# Designing a minibinder for a DjlA N-terminal domain protein

Our target is a co-chaperone DjlA N-terminal domain-containing protein from Myxococcota.

Target sequence: MNFDPSSLLKNFGAGELRALVETMVLAADADGEFTDDERQQLVASIQGLAKGTEHESALSGEALAKLMASIEQKLASDGRAKRIAIIKDRLVGEGAHQAALGLAIVVTAADGIVRTSERELLFDLAEAFEIDQDTAADMVRQITRG

Starting binder: MRSEKRPLLAIIFILVLYILSKVGADDPKKVIREIIKFARFMRKNRKKIVEAMKNGGVSPEEIAELLASSDNSEEFKEKLKKLVEEKRRERSQ

Predicted starting complex, target first:
Amino acid sequence: MNFDPSSLLKNFGAGELRALVETMVLAADADGEFTDDERQQLVASIQGLAKGTEHESALSGEALAKLMASIEQKLASDGRAKRIAIIKDRLVGEGAHQAALGLAIVVTAADGIVRTSERELLFDLAEAFEIDQDTAADMVRQITRG
Amino acid sequence: MRSEKRPLLAIIFILVLYILSKVGADDPKKVIREIIKFARFMRKNRKKIVEAMKNGGVSPEEIAELLASSDNSEEFKEKLKKLVEEKRRERSQ
């Protein structure tokens, strides 16, 4: 199996990994619905990947459940712009920012359609990550094959 | 937006980690190309992937590995079918 957990995770700090999780949650919640089943599957997979690695306690099922609950509360109290700025600061490098944007696009475009509120989120991310708006729009078009 | 088919979130997360590990954060254009490639693969094969995870005993990690090792949709479909059959045989032994 090419996905050896210790090899896959070794180049990432826990803050970077949690920033990617927060990006997915923001994208999944753009129209307000991220189901408990979706959360549980994500938590189980990330916990499984981290098991036996240096990240095991920081990415335990309990730690991830707390993270996801806090993201929604912090979004309500801090506002989206502040949460995105925190994500930007935790991700190191232009490629990581583009990967996070791509992740958000894939999550929002799961059914091949990106709605207005989701598009607004994606362009807020692109702006914060200093990714050209034409580049972001092209990524959306190519991922949706539209 | 709600998507009832978001069992793919774990797969997407794993693939992003894989891409960043293999390509590195220094080549953003290559990162973009790889994400687009896998996104299209996943959307084209969504129903098969969901079925394999729900009823075939296949994990998100295994799906991500098959996506990463396949050059096209046909190859992915064949590998996925074989993996599901292997999981069946293991359960019946």
């Amino acid at each position: 199996m090419n996905f050896d957990p210790s090899s896959l995770l070794k180049n990432f700090g826990a803050g970077e990994l949690r920033a990617l999780v927060e990006t997915m949650v923001l994208a999944a919640d753009a129209d307000g619905e991220f189901t408990d089943d979706e959360r549980q599957q994500l938590v189980a997979s990330i916990q499984g990947l981290a098991k036996g690695t240096e990240h095991e306690s920081a990415l335990s099922g309990e730690a991830l459940a707390k993270l996801m609950a806090s993201i929604e509360q912090k979004l309500a109290s801090d506002g989206r712009a502040k949460r995105i700025a925190i994500i930007k600061d935790r991700l190191v490098g232009e490629g990581a920012h583009q990967a996070a944007l791509g992740l958000a696009i894939v999550v929002t475009a799961a059914d091949g359609i990106v709605r207005t509120s989701e598009r607004e989120l994606l362009f807020d991310l692109a702006e914060a990550f200093e990714i050209d708006q034409d580049t972001a729009a092209d990524m959306v078009r190519q991922i949706t094959r539209g | 937006m709600r998507s009832e088919k978001r069992p793919l979130l774990a797969i997407i997360f794993i693939l992003v980690l894989y891409i960043l590990s293999k390509v590195g954060a220094d080549d953003p254009k290559k990162v973009i190309r790889e994400i687009i490639k896998f996104a299209r693969f996943m959307r084209k094969n969504r129903k098969k992937i969901v079925e394999a995870m729900k009823n075939g005993g296949v994990s998100p990690e295994e799906i991500a590995e098959l996506l990463a090792s396949s050059d096209n949709s046909e190859e992915f479909k064949e590998k996925l079918k074989k993996l599901v059959e292997e999981k069946r045989r293991e359960r019946s032994q």

Every structure and binding effect here is a computational prediction, with no experimental measurement behind it.

## 1. Position 39

We begin with alanine 39 to leucine, in the binder's second helix, where alanine rests against the target's Val106 and Ile143. Predicted affinity after this mutation is sharply reduced, so the starting design remains our baseline.

Leucine keeps those partners, but the binder's Ile35, Ile36 and Arg40 lose contacts. Perhaps its branched shape unsettles the helix.

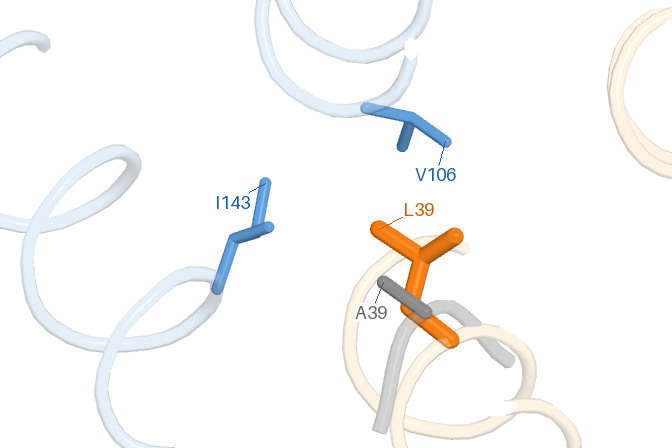
Alanine 39 to leucine beside the target's Val106 and Ile143, with the old side chain gray, the new one orange and target residues blue. Dashes in these pictures mark polar contacts in a single prediction; some don't hold up in repeat predictions, and the text doesn't count them.

## 2. Position 13

Next is phenylalanine 13 to leucine, in the first helix. The ring sits among the target's Leu20, Val21, Met24 and Ile46. No effect on affinity is expected, and we keep the baseline.

Leucine reaches only Met24 and Ile46, yet a smaller hydrophobic group apparently suffices.

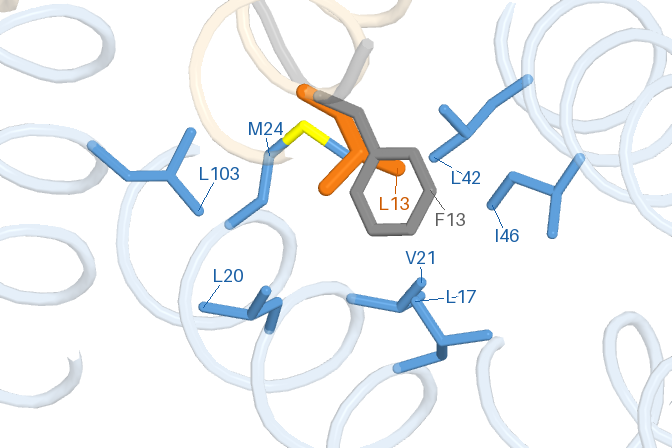
Phenylalanine 13 to leucine among the target's Leu20, Val21, Met24 and Ile46.

## 3. Position 25

Now take alanine 25 to arginine, in the loop after the first helix. Alanine makes a backbone hydrogen bond with the target's Gly95. The predicted binding outlook is positive, and this candidate becomes the baseline.

Arginine keeps that bond and reaches further across the target, forming a salt bridge with Glu16, lying against Phe12 and bonding to the Asn11 backbone. Its length and charge plausibly explain the gain.

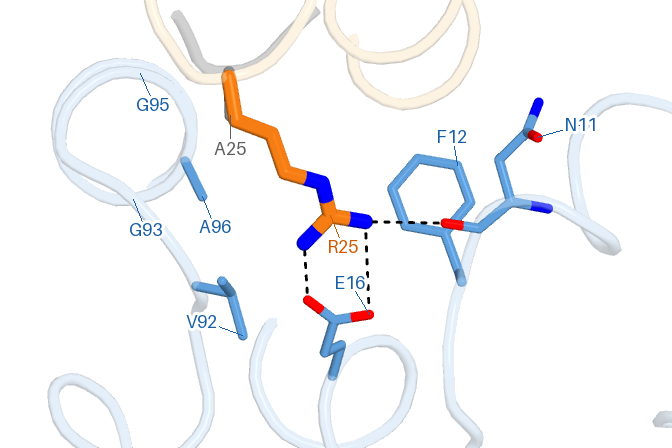
Alanine 25 to arginine near the target's Asn11, Phe12, Glu16 and Gly95.

## 4. Positions 17, 18 and 60

This candidate combines leucine 17 to lysine, tyrosine 18 to phenylalanine and proline 60 to serine. On the target, the leucine touches Phe12 and Leu17, the tyrosine touches Phe3 and Leu8, and the proline grazes Ser45. Versus the baseline, it is predicted to bind far worse, so we discard it.

No reliable binding arrangement emerges, leaving no contacts to inspect. I suspect the lysine, since burying charge among hydrophobic residues is costly, but we cannot separate the mutations.

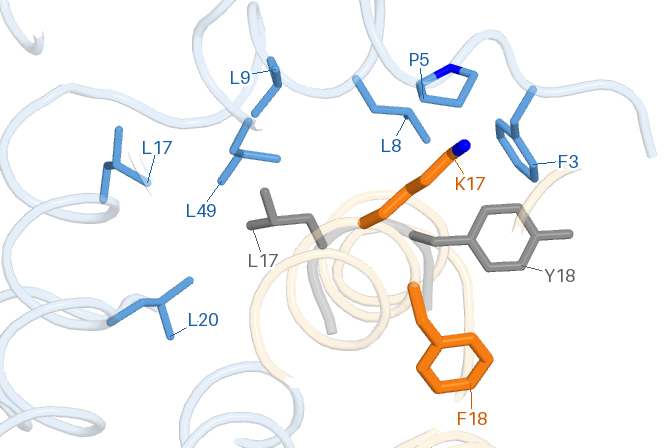
Leucine 17 to lysine and tyrosine 18 to phenylalanine near the target's Phe3, Leu8 and Leu17.

## 5. Positions 6, 15 and 21

Here we make arginine 6 to alanine, leucine 15 to methionine and serine 21 to asparagine. The arginine forms salt bridges with the target's Asp31 and Glu38 and bonds to nearby backbone. The serine bonds to the target's Asn11, while the leucine has no lasting contact. If these are introduced, the predicted verdict is improvement, and all three carry forward.

Ala6 gives up the salt bridges and rests on the target's Glu38 and Gln41. Asn21 keeps its predecessor's bond, adds one to the target's Leu8 backbone and touches Phe12. Met15 stays off the interface. Asparagine's extra reach may help, as may the binder's Lys5 taking over a backbone bond to the target's Ala28.

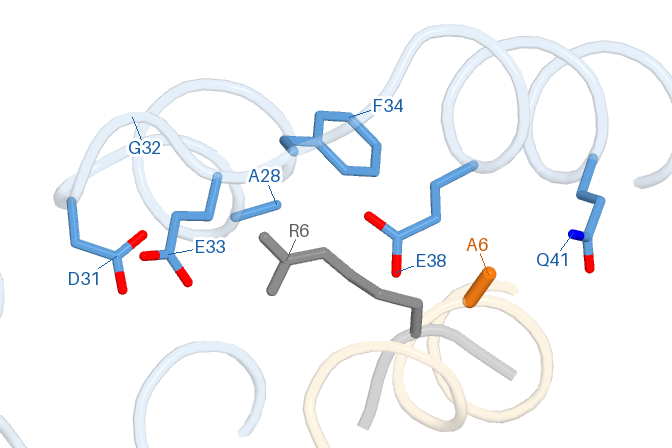
Arginine 6 to alanine near the target's Ala28, Asp31, Glu38 and Gln41.

## 6. Positions 9, 15 and 20

Consider leucine 9 to tyrosine, methionine 15 to isoleucine and leucine 20 to isoleucine. Leu9 contacts the target's Met24, Phe34, Leu42 and Val107, and Leu20 its Phe12, Ala96 and Ala99. Met15 has no regular partner. Predicted affinity is essentially unchanged, and the baseline stands.

Tyrosine trades the target's Met24 and Leu42 for Ala28, while both isoleucines behave like their predecessors. Hydrophobic coverage seems broadly preserved.

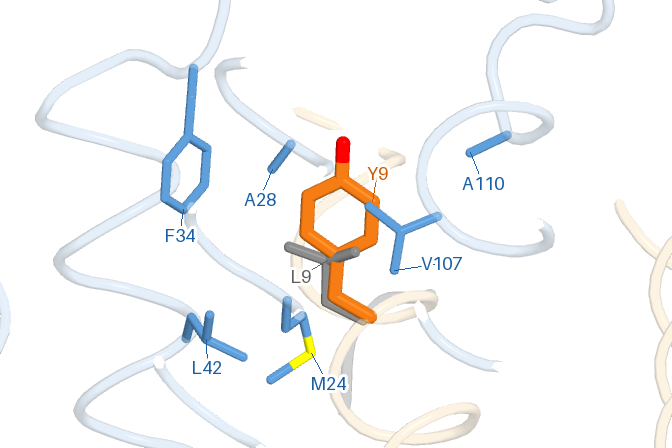
Leucine 9 to tyrosine near the target's Met24, Ala28, Phe34 and Val107.

## 7. Position 25

Now comes a reversal, arginine 25 to alanine. Recall that arginine engages the target's Asn11, Phe12, Glu16 and Gly95. The expected effect on affinity is negligible, and Arg25 stays.

Only the Gly95 backbone bond survives, so the contacts don't explain this tie. Possibly the binder's Asn21, which also engages Asn11 and Phe12, now makes arginine less necessary.

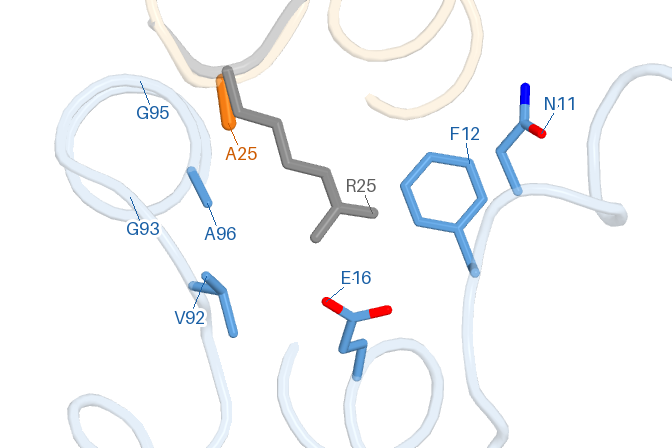
Arginine 25 to alanine near the target's Asn11, Phe12, Glu16 and Gly95.

## 8. Positions 1, 5 and 53

We turn to methionine 1 to serine, lysine 5 to arginine and methionine 53 to arginine. Met1 leans on the target's Asp111, Lys5 bonds to its Ala28 backbone, and Met53 makes no consistent contact. The computed binding outlook is favorable, making this our new baseline.

Ser1 hydrogen-bonds to Asp111. Arg5 keeps the backbone bond, lies against the target's Ala28 and Ala110, and adds a salt bridge with Glu38. Arg53 merely brushes the target's Ser45. A better match to this acidic region is plausible, though the credit belongs to the set.

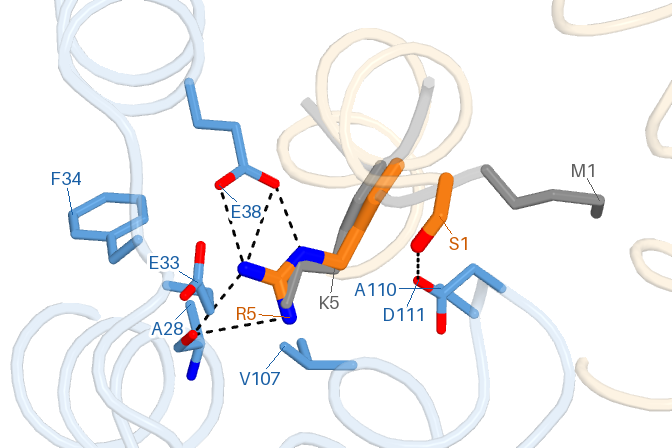
Lysine 5 to arginine and methionine 1 to serine near the target's Ala28, Glu38 and Asp111.

## 9. Positions 3, 32 and 60

This time it's serine 3 to arginine, isoleucine 32 to valine and proline 60 to alanine. Ile32 touches the target's Gln98 and Met139, while the other two have little or no contact. Versus the baseline, the candidate should bind about equally well, and we leave it aside.

Valine keeps both partners, and alanine remains peripheral. Arg3 meets the target's Asp111 as Ser1 loses its bond there, perhaps an even exchange.

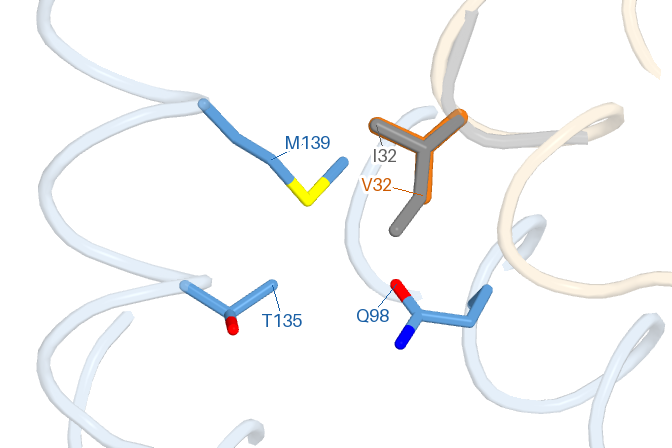
Isoleucine 32 to valine near the target's Gln98, Thr135 and Met139.

## 10. Positions 20, 64 and 65

Next come leucine 20 to phenylalanine, alanine 64 to isoleucine and glutamate 65 to aspartate. Leu20 sits against the target's Phe12, Ala96 and Ala99. The other two, in the third helix, touch the target's Phe3, with Glu65 also reaching Met1. With these introduced, the predicted verdict is impairment, so the baseline holds.

Yet each reaches new parts of the target: Phe20 adds Gly95, Ile64 adds Leu49, and Asp65 bonds to the Asn2 and Phe3 backbone. The extra bulk may shift the binder, whose Ile12 loses the target's Leu103, but the cause is uncertain.

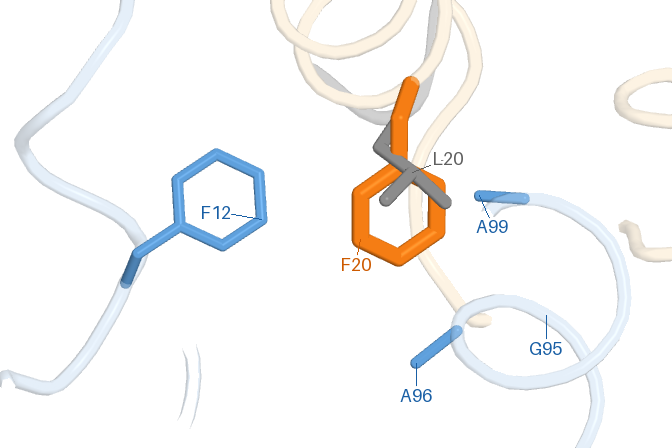
Leucine 20 to phenylalanine near the target's Phe12, Gly95, Ala96 and Ala99.

## 11. Positions 2, 12 and 17

Take arginine 2 to isoleucine, isoleucine 12 to leucine and leucine 17 to asparagine. Arg2 forms salt bridges with the target's Asp31, Asp111 and Glu118. Ile12 contacts its Leu103, Val106 and Val107, and the binder's Leu17 meets its Leu8, Phe12 and Leu17. Predicted affinity is reduced, and we keep none of these.

Ile2 just touches the target's Glu33, Leu12 loses Leu103, and Asn17 loses the target's Leu17. Either the missing charge or a polar amide in a hydrophobic patch could be responsible.

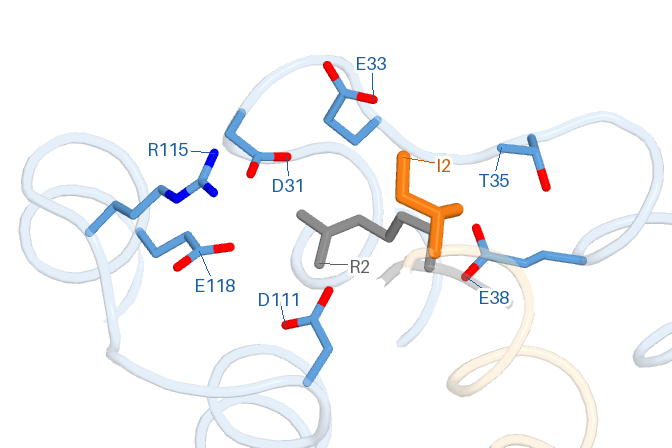
Arginine 2 to isoleucine near the target's Asp31, Glu33, Asp111 and Glu118.

## 12. Positions 6, 61 and 65

Here are alanine 6 to valine, glutamate 61 to alanine and glutamate 65 to lysine. The originals touch, respectively, the target's Glu38, its Leu49, and its Met1 and Phe3. No real effect on affinity is expected, so nothing carries forward.

Valine adds the target's Asp37 and Gln41, Ala61 only skims Phe3, and Lys65 still rests on that ring. Tolerating a charge reversal suggests that position 65 needs no particular charge.

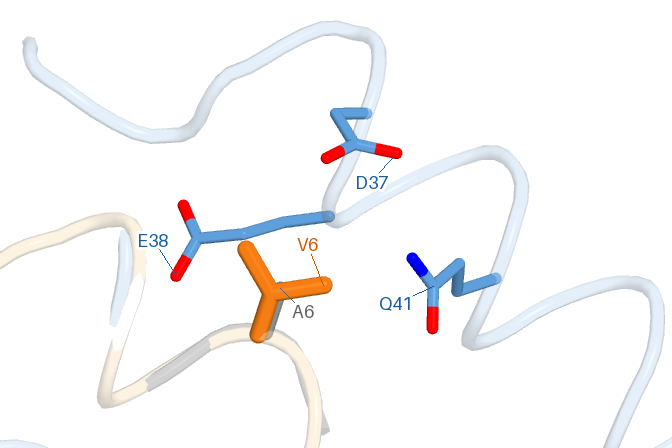
Alanine 6 to valine beside the target's Asp37, Glu38 and Gln41.

## 13. Positions 12, 42 and 65

Now we try isoleucine 12 to phenylalanine, methionine 42 to leucine and glutamate 65 to asparagine. Ile12 covers the target's Leu103, Val106 and Val107, Met42 grazes its Val106, and Glu65 touches its Met1 and Phe3. The modelled binding outlook is neutral, and the baseline stays.

Phenylalanine exchanges Leu103 for the target's Ala110, Leu42 has no stable contact, and Asn65 bonds to the Phe3 backbone. The hydrophobic patch seems to accommodate a ring.

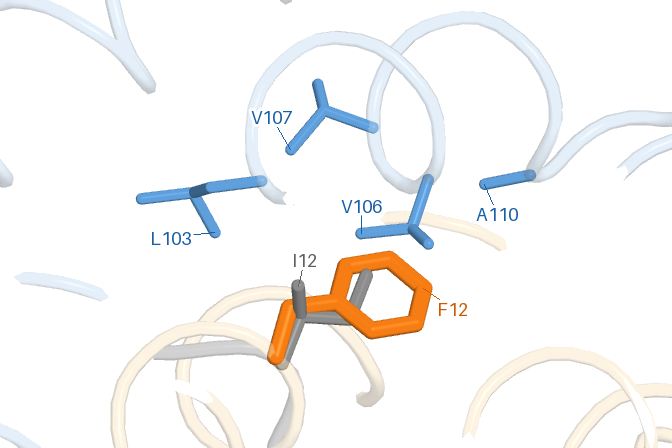
Isoleucine 12 to phenylalanine near the target's Leu103, Val106, Val107 and Ala110.

## 14. Position 2

This candidate carries only arginine 2 to lysine. Besides pairing with the target's Asp31, Asp111 and Glu118, arginine bonds to the Glu33 backbone and sits near the like-charged Arg115. Versus the baseline, lysine is predicted to bind about as well, and we retain arginine.

Lysine makes only glancing contact with the target's Glu33, Glu38 and Asp111. Those particular salt bridges therefore look dispensable, though positive charge nearby may still matter.

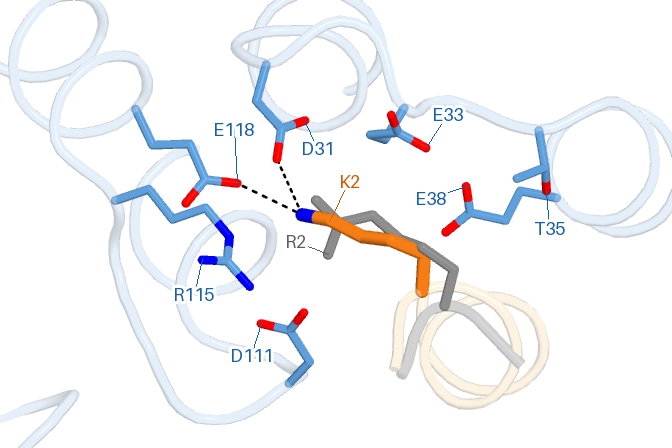
Arginine 2 to lysine near the target's Asp31, Glu33, Glu38 and Asp111.

## 15. Positions 2, 35 and 68

We move to arginine 2 to phenylalanine, isoleucine 35 to alanine and alanine 68 to leucine. Arg2 faces the acidic cluster, Ile35 lies over the target's Ala99 and Gly102, and Ala68 touches its Phe3. If these are introduced, the computed verdict is weaker binding, and we set them aside.

Leu68 keeps its partner, but Phe2 and Ala35 both lose touch with the target. Alanine is probably too short to reach those small residues, although the lost charge could also contribute.

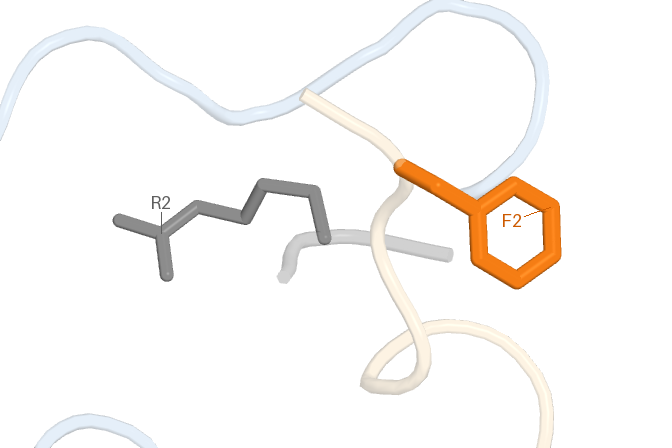
Arginine 2 to phenylalanine, with the old binder laid onto the new pose and no target residue close enough to draw.

## 16. Positions 18, 39 and 46

Consider tyrosine 18 to phenylalanine, alanine 39 to tyrosine and arginine 46 to isoleucine. On the target, Tyr18 touches Phe3, Ala39 touches Val106 and Ile143, and Arg46 bonds to the Ala110 backbone. Predicted affinity is about unchanged, and the baseline remains.

Phe18 keeps its contact, which adds suspicion to the lysine in candidate 4. Ile46 disengages, while Tyr39 keeps both partners and bonds to the target's Ala109 backbone, perhaps compensating. So size alone seems unlikely to explain leucine's result at position 39.

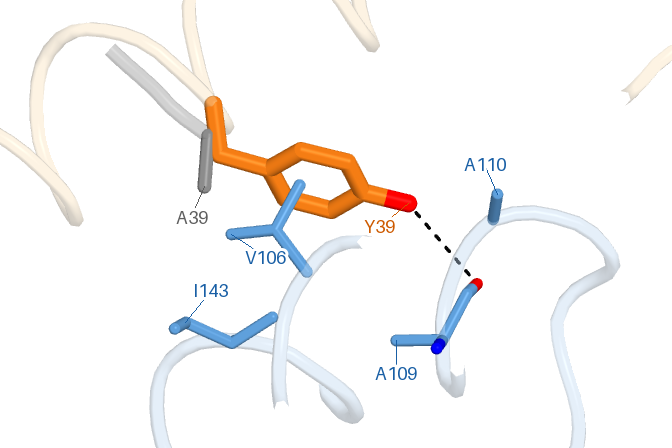
Alanine 39 to tyrosine near the target's Val106, Ala109, Ala110 and Ile143.

## What the predictions favor

Our best design is candidate 8, which includes the mutations from candidates 3 and 5 and is predicted to bind far better than the start.

Final binder: SRSERAPLLAIIFIMVLYILNKVGRDDPKKVIREIIKFARFMRKNRKKIVEARKNGGVSPEEIAELLASSDNSEEFKEKLKKLVEEKRRERSQ

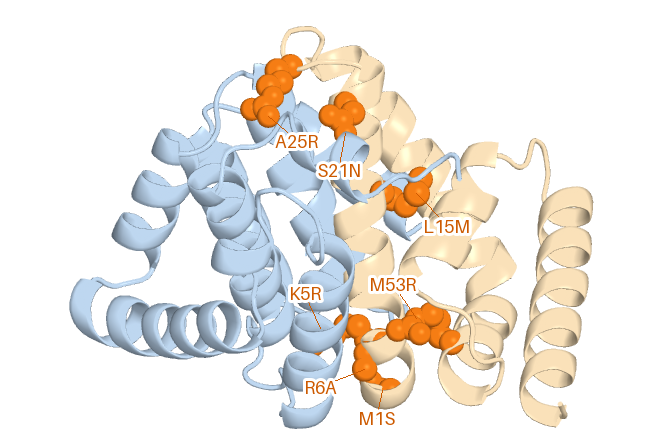
The final complex, with the target pale blue, the binder pale orange and side chains that differ from the start as orange spheres.

The predictions favor a hydrophobic face on the binder's first helix, at positions 9, 12, 13, 17, 18 and 20, where several nonpolar or aromatic swaps are tolerated. The second helix adds Ile32, Ile35, Ile36 and Ala39, and the third rests against the target's Phe3.

Around that core, they favor Arg5 and a positive residue at position 2 facing the target's acidic region, with Asn21 and Arg25 near its Asn11 and Phe12. No single salt bridge is shown to be essential.

The clearest thing to avoid is leucine at binder position 39. On the weaker evidence of combined mutations, also avoid polar or charged residues at 17, hydrophobic ones at 2, shrinking 35, and enlarging 20 and 64 together.